# Nanobody mutations against a DUF2116 family Zn-ribbon domain-containing protein

Target, a DUF2116 family Zn-ribbon domain-containing protein from Bacteroidota: MGLKSDKLCLECETPLIGRVDKKFCNDMCRNSYNNLLNKDANEYVRKVNVILRKNRRILSSLMNGSDKGKATKEQLLLNGFNFYYYTNIYETKQAKKYYFNYELGYLELEEEQYALVKKQDYVK

Starting nanobody, numbered sequentially along the chain: EVQLVESGGGLVQPGRSLTLSCAASGFTDDLYWNGWYRQAPGKQRELVAAILRGNTNYADSVKGRFTISRDNAKNSIYLQMNSLRPEDTALYYCAAHDIFSIRDYWGQGTQVTVSS

Backbone model:
């Protein structure tokens, strides 16, 4: 190369010497950078993820391995389902809402009755 | 595959009645929202009436005049339109939403024209 690389260590920003694909000046910087990335997996994030995963498991259990099912609000609550947490919503043209915990979700059919569904590839 | 074919549109005088029919095929269970939508020229498509397992919903502009019903034995959805007004003039679409697959189906539409 006719010129020195402008690459900097991703952690300490010291100019890197060596291979063009080098990202860190040493193992300590690599480890520190990776630990910083893992900071986002803090206690609060883990608590929310536990709730979301439990919700998904409850839906899966009530669906008995099928891609469709039905449940009452009482059945969901007795299993510990938490209606305050979801990953996303799909709103129909009739202004009805599917609430998803990952790929599994529910839609209210009538008071305290729910259809349980699995998200298809065409639903975002 | 769900298929929807509308019929019963036409030209009618204000104050008269008309029944739209929608022949449906391919339903595998009873968890479909069925609806009638309409679109007047230059306007957005709007929901007129919907039904799921006997529970009905109507646009405010048609309440008390229009009635949606479903006959499961005939696989048909109906819209009874009474006391028709010129502003009811539109292309009327039969629609279904499959609750479990989260998919919409539409008919081709039938024209209703209310005019003196």

All structures here are computer models, and all effects on binding are predicted by scoring them, not measured.

## D29F, G54S and I102M

How do these three mutations compare with the starting binder?

The candidate scores above it and becomes the running best. In CDR3, M102 keeps isoleucine's contacts with target Y90, Y98, F100, V117 and V123 and also reaches K119, suggesting that a longer, flexible side chain suits this largely hydrophobic pocket. D29F gives up a CDR1 salt bridge to target K68, while CDR2 position 54 makes no lasting contact either way. No mutation can be credited alone.

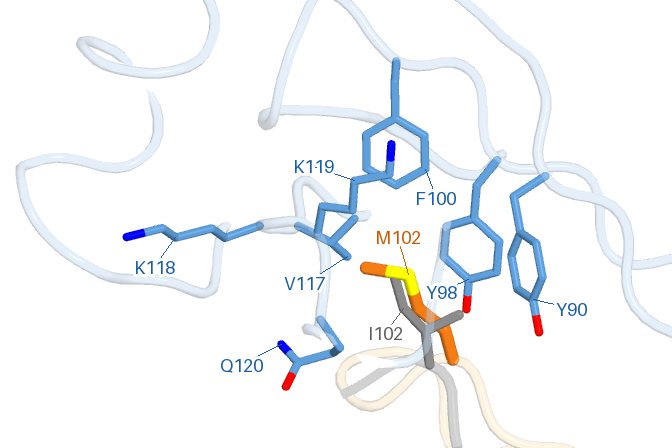
I102M, with the old side chain gray, the new one orange, and target residues including Y90, Y98, F100 and K119 blue. The close-ups each come from a single predicted structure, whose polar contacts are dashed; some don't hold up in repeat predictions, and the text doesn't count them.

## A95S and D104N

What follows when CDR3 gains a hydroxyl and trades an acid for an amide?

The pair scores far below the running best. Binder D104 hydrogen-bonds to target T92 and the backbone of K93 and Q94, whereas asparagine only grazes the area. A carboxylate accepts hydrogen bonds through both oxygens, which an amide cannot copy. Binder position 95 hardly meets target Q94 in either form, making D104N the likelier cause.

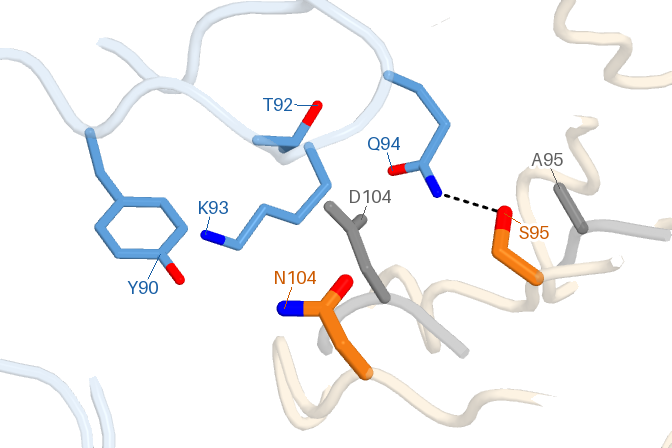
D104N and A95S beside target Y90, T92, K93 and Q94.

## W33V and D104E

How does a smaller CDR1 residue fare alongside a longer CDR3 acid?

Together they are predicted to be very harmful. E104 forms a salt bridge with target K93 but loses aspartate's hydrogen bonds. V33 still touches target K96 and adds Q94, while binder A96 loses its backbone bond to Q94. Keeping the charge at 104 seems insufficient, although valine may share the blame.

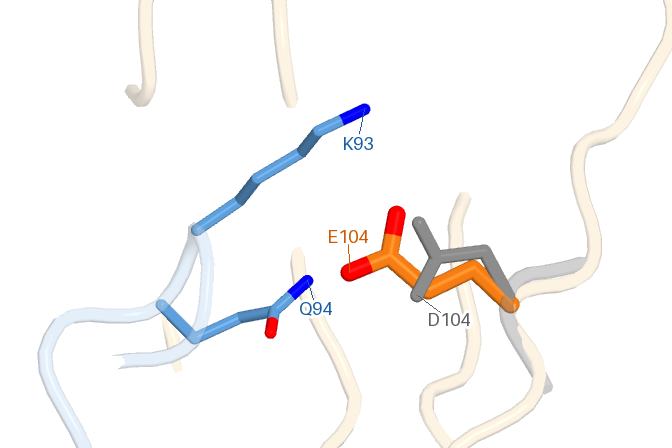
D104E near target K93 and Q94, with the old binder laid onto the new pose.

## N55T and I99V

What is the effect of threonine in CDR2 with valine in CDR3?

This candidate scores below the running best. Binder N55 hydrogen-bonds to target E110, which T55 merely brushes. V99 preserves isoleucine's backbone bond to target Y98 and its packing against L107 and L109, so suspicion falls on threonine. Binder H97 also loses its packing against target K96 and Y98.

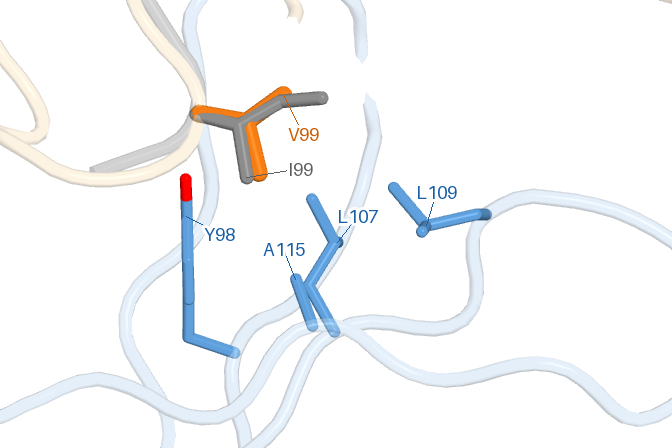
I99V among target Y98, L107, L109 and A115.

## A96S, S101L and M102V

Where do these three CDR3 mutations leave the design?

It scores far below the running best. V102 loses methionine's pocket contacts, probably because it is too short. L101 settles against target Y90 and Y98 and keeps the backbone bond to Y122, apparently without compensating. A96S also removes a backbone bond to target Q94.

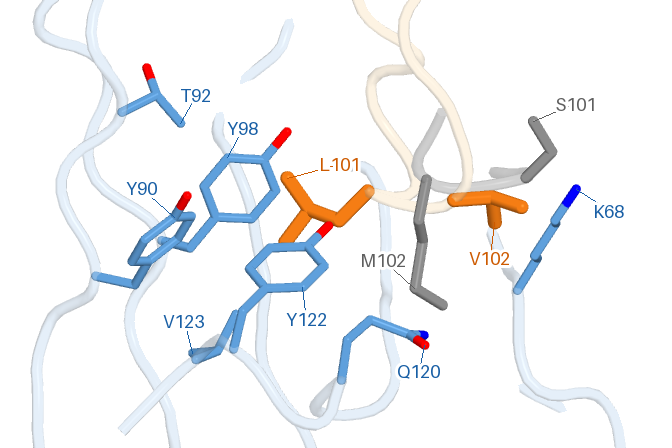
M102V and S101L near target Y90, Y98, Y122 and V123, with the old binder laid onto the new pose.

## N55S and I99V

What if I99V comes with serine at 55?

The combination is predicted to be helpful, and both mutations carry forward. S55 rests against target E110 in place of asparagine's hydrogen bond, and V99 again keeps isoleucine's contacts. Only position 55 separates this candidate from the N55T and I99V pair, so serine is favored over threonine, perhaps because the extra methyl group hinders a close approach.

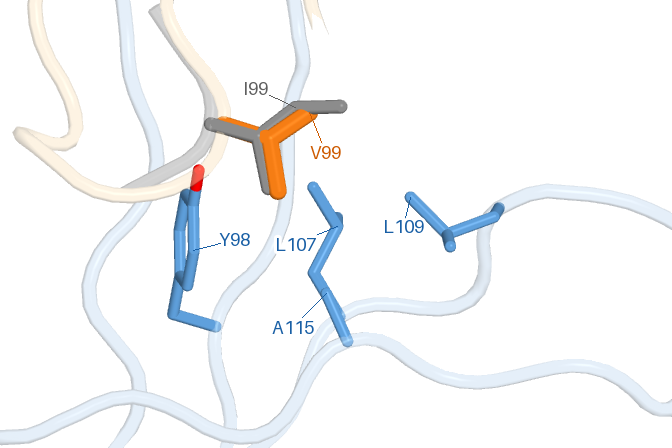
I99V beside target Y98, L107, L109 and A115.

## S55D, D104G and Y105N

How does the binder respond to a new CDR2 acid and two smaller CDR3 residues?

The candidate scores far below the running best. D55 gains a salt bridge to target K96, but neither G104 nor N105 holds steady contact. The hydrogen bonds from binder A96, D104 and Y105 to the target's T92–Q94 stretch disappear, a loss that probably outweighs the new charge pair.

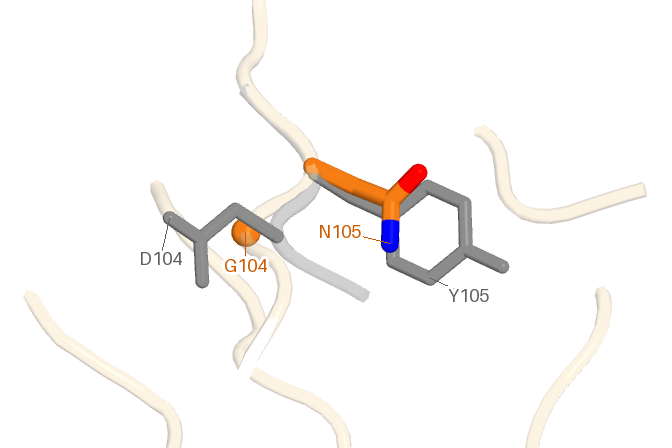
D104G and Y105N, with the old binder laid onto the new pose and no target residue near enough to draw.

## W33Q and R103K

Do glutamine at 33 and lysine at 103 help or hurt?

They are predicted to be harmful together. Tryptophan lies against target K96 and L109; glutamine leaves L109 and bonds to T92 and the backbone of Q94. Meanwhile binder A96 loses its bond to that same Q94, and binder S55 parts from target E110. K103 touches target Y122 as arginine does, so the cost may lie in the wider rearrangement.

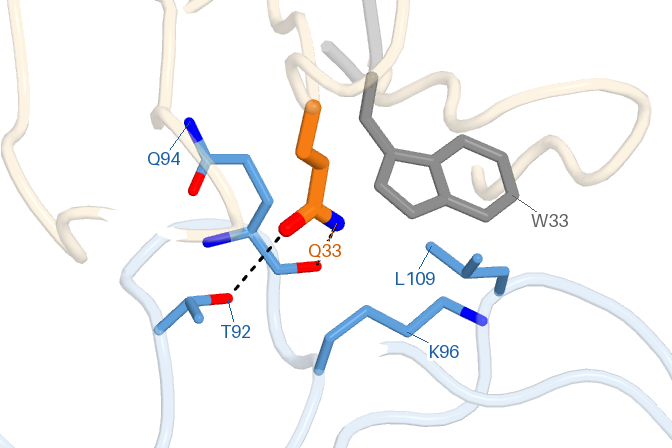
W33Q with target T92, Q94, K96 and L109.

## F100Y and R103K

What comes of two conservative mutations in CDR3?

The result scores far below the running best. Binder Y100 retains phenylalanine's packing against target K68 and V117, adds A115 and hydrogen-bonds to the backbone of G69. K103 stays against target Y122. Binder S55 loses touch with target E110, but the contacts do not explain so large a drop.

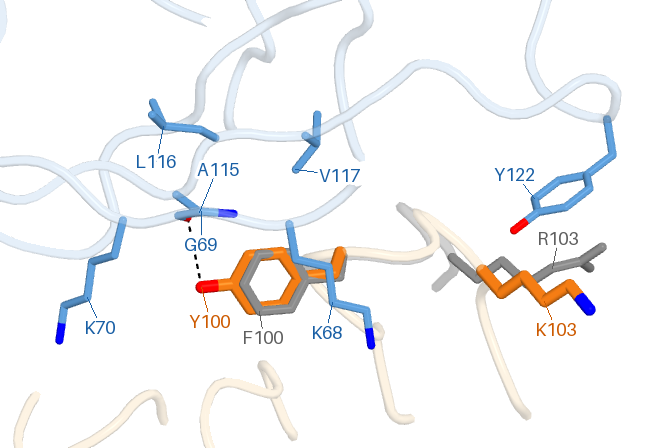
F100Y and R103K near target K68, G69, A115, V117 and Y122.

## W33S, S55T and R103K

How do serine at 33, threonine at 55 and lysine at 103 perform together?

They score below the running best. S33 exchanges tryptophan's packing against target K96 and L109 for a hydrogen bond to Q94. T55 loses serine's contact with target E110, echoing the earlier threonine result, while K103 still meets target Y122. Any of the three could contribute.

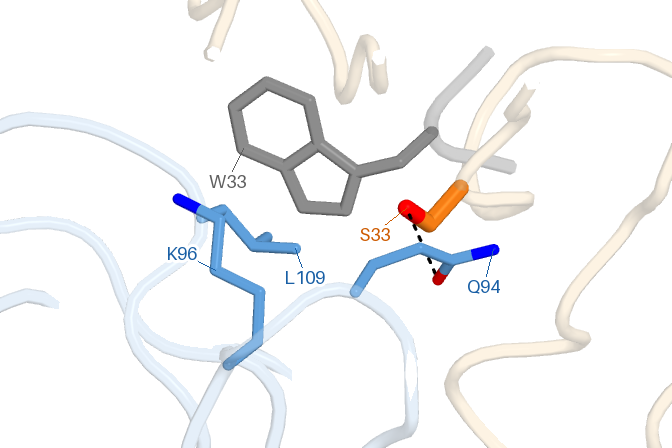
W33S beside target Q94, K96 and L109.

## W33Q and R53L

What happens when W33Q is paired with leucine in CDR2?

This candidate scores above the running best and replaces it. Q33 now hydrogen-bonds to target K96. R53L sacrifices a salt bridge to target E110 but removes a positive charge near target K70, and binder S54 and S55 gain hydrogen bonds to E110. Relief of repulsion plausibly lets CDR2 settle better. Since W33Q scores lower with R103K, its companion mutation evidently matters.

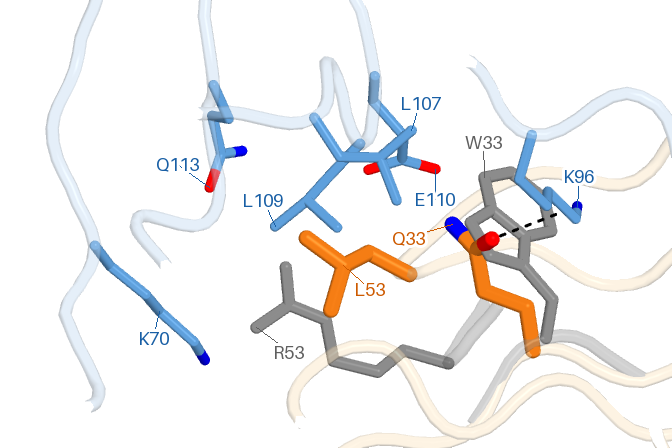
W33Q and R53L with target K70, K96, L109 and E110.

## Q33T and V99W

How does shrinking position 33 while enlarging position 99 turn out?

The pair is predicted to be harmful. T33 still touches target K96 but lacks glutamine's hydrogen bond. W99 keeps the backbone bond to target Y98 and contact with L109, yet swaps L107 for K70. Either the missing bond or a poorer fit of the bulky ring could be responsible.

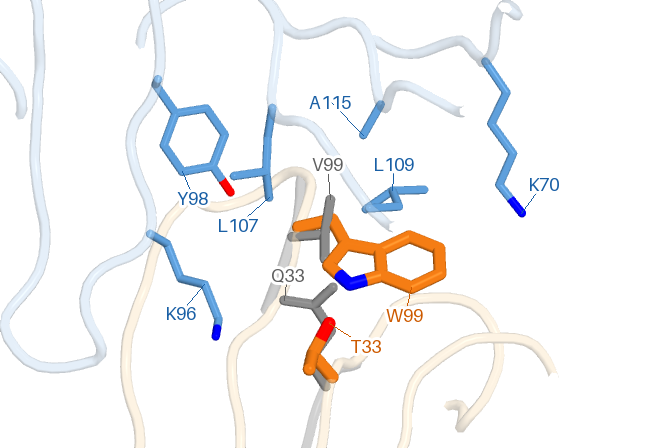
V99W and Q33T near target K70, K96, Y98, L107 and L109.

## S101R and R103H

What do arginine at 101 and histidine at 103 do?

They are predicted to be harmless, scoring about level with the running best, which stays in place. Binder S101 and R103 both hydrogen-bond to target Y122, and neither replacement keeps a stable contact. Those bonds may therefore contribute little.

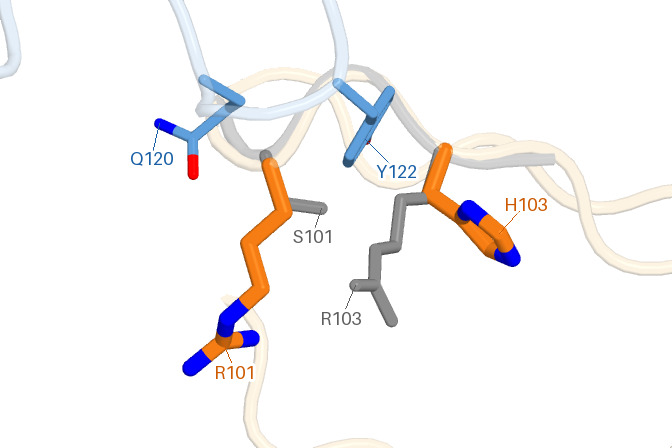
S101R and R103H beside target Q120 and Y122.

## M102L and R103V

How do two branched hydrophobic residues fare in CDR3?

They score far below the running best. L102 keeps target Y90, Y98 and V117 and adds Y122, but loses F100, K119, Q120 and V123. V103 gives up arginine's contact with target Y122. Because the previous candidate tolerates that loss, leucine's poorer reach across the pocket is the likelier explanation.

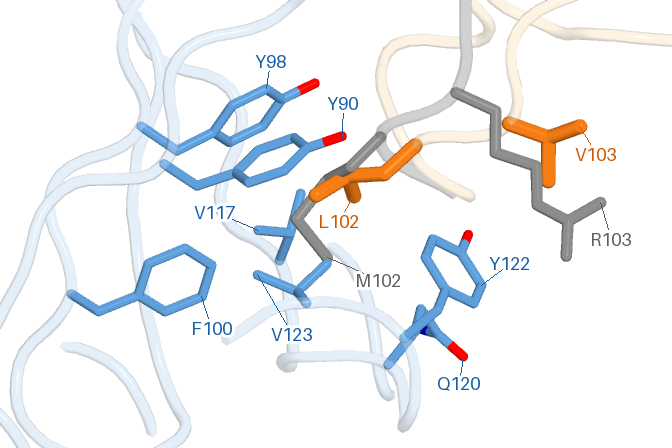
M102L and R103V among target Y90, Y98, F100, V117, Y122 and V123.

## L31Q and D104R

What results from a polar residue at 31 and a reversed charge at 104?

The mutations are predicted to be strongly harmful. The model cannot place this binder reliably, so its new contacts are unknown. In the running best, L31 of CDR1 lies against target L109 and D104 bonds to target T92–Q94. Glutamine could weaken the hydrophobic contact, and arginine is unlikely to reproduce aspartate's bonds.

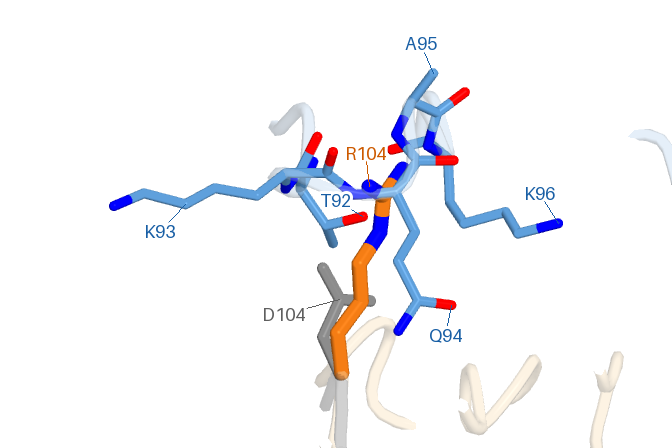
D104R near target T92, K93 and Q94, with the variant laid onto the earlier design's pose.

## S54D, A95P and S101T

Where does an acid in CDR2, with proline and threonine in CDR3, place the candidate?

It scores far below the running best. D54 loses serine's hydrogen bonds to target E110, plausibly because the two acids repel. P95 presses against target Q94 but may strain the base of CDR3, and binder Q33 loses its bond to target K96. T101 preserves the backbone bond to target Y122.

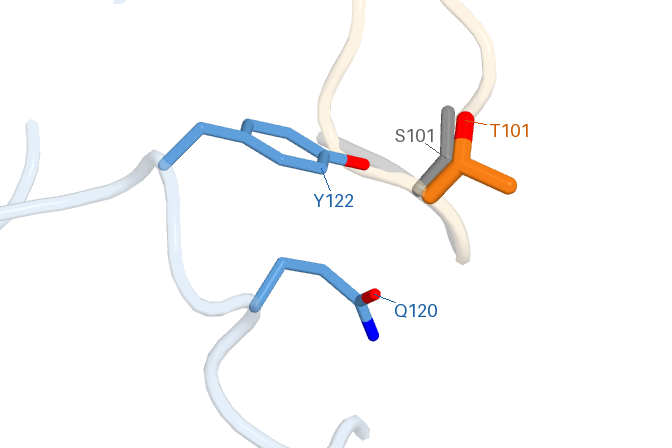
S101T beside target Q120 and Y122.

## D30M and Q33V

What is the effect of making CDR1 more hydrophobic at these two positions?

The change is predicted to be very harmful. Position 30 has no persistent target contact before or after. V33 touches target Q94 and K96, but its side chain cannot hydrogen-bond. Bonds from binder S55 to target E110 and from binder A96 to target Q94 also vanish, suggesting a shifted fit, though Q33V is not tested alone.

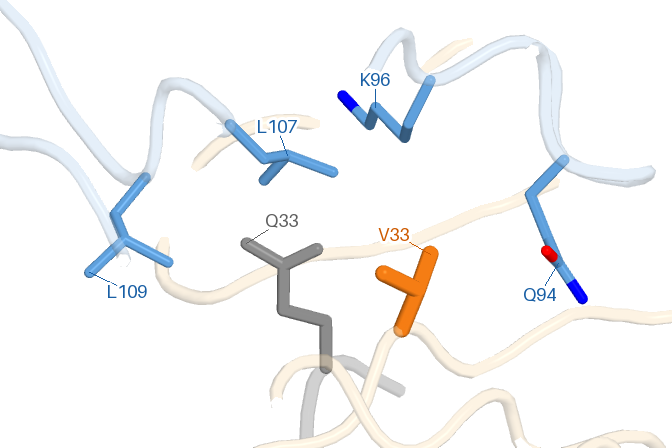
Q33V with target Q94, K96, L107 and L109.

## The final design

The overall best carries D29F, W33Q, R53L, G54S, N55S, I99V and I102M. It scores far above the start, and its interface is modelled with confidence.

Final sequence: EVQLVESGGGLVQPGRSLTLSCAASGFTFDLYQNGWYRQAPGKQRELVAAILLSSTNYADSVKGRFTISRDNAKNSIYLQMNSLRPEDTALYYCAAHDVFSMRDYWGQGTQVTVSS

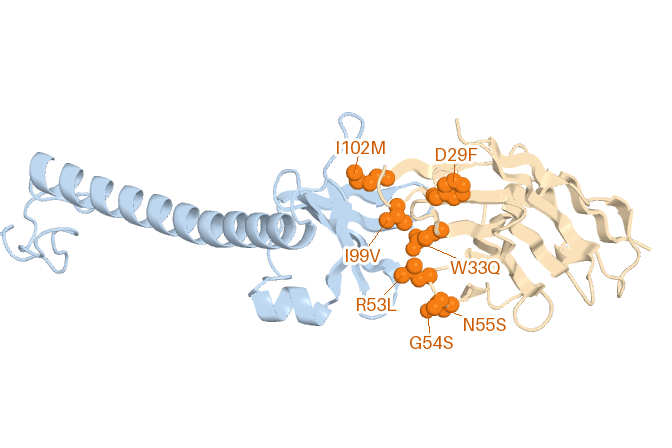
The final complex, with the target pale blue, the binder pale orange and the side chains that differ from the start as orange spheres.

## What this target wants from a binder

The predictions favor an interface carried by CDR3. Methionine at 102 spans the pocket around target Y90, Y98, F100, V117 and V123, while aspartate at 104 bonds to target T92–Q94. A modest aliphatic residue at 99 covers target L107 and L109 as its backbone bonds to Y98.

Around that core, they favor neutral hydrogen-bonding side chains: serines at 54 and 55 facing target E110, and glutamine at 33 facing target K96. That glutamine is favored in combination with leucine at 53, which removes a positive charge near target K70.

The predictions argue against threonine at 55 and, less directly because the mutations come in groups, against replacing D104 or placing valine or leucine at 102. Small residues at 33, an acid at 54, tryptophan at 99, tyrosine at 100 and lysine at 103 also appear only in lower-scoring candidates. A new salt bridge does not appear to repay the loss of the hydrogen bonds around binder D104.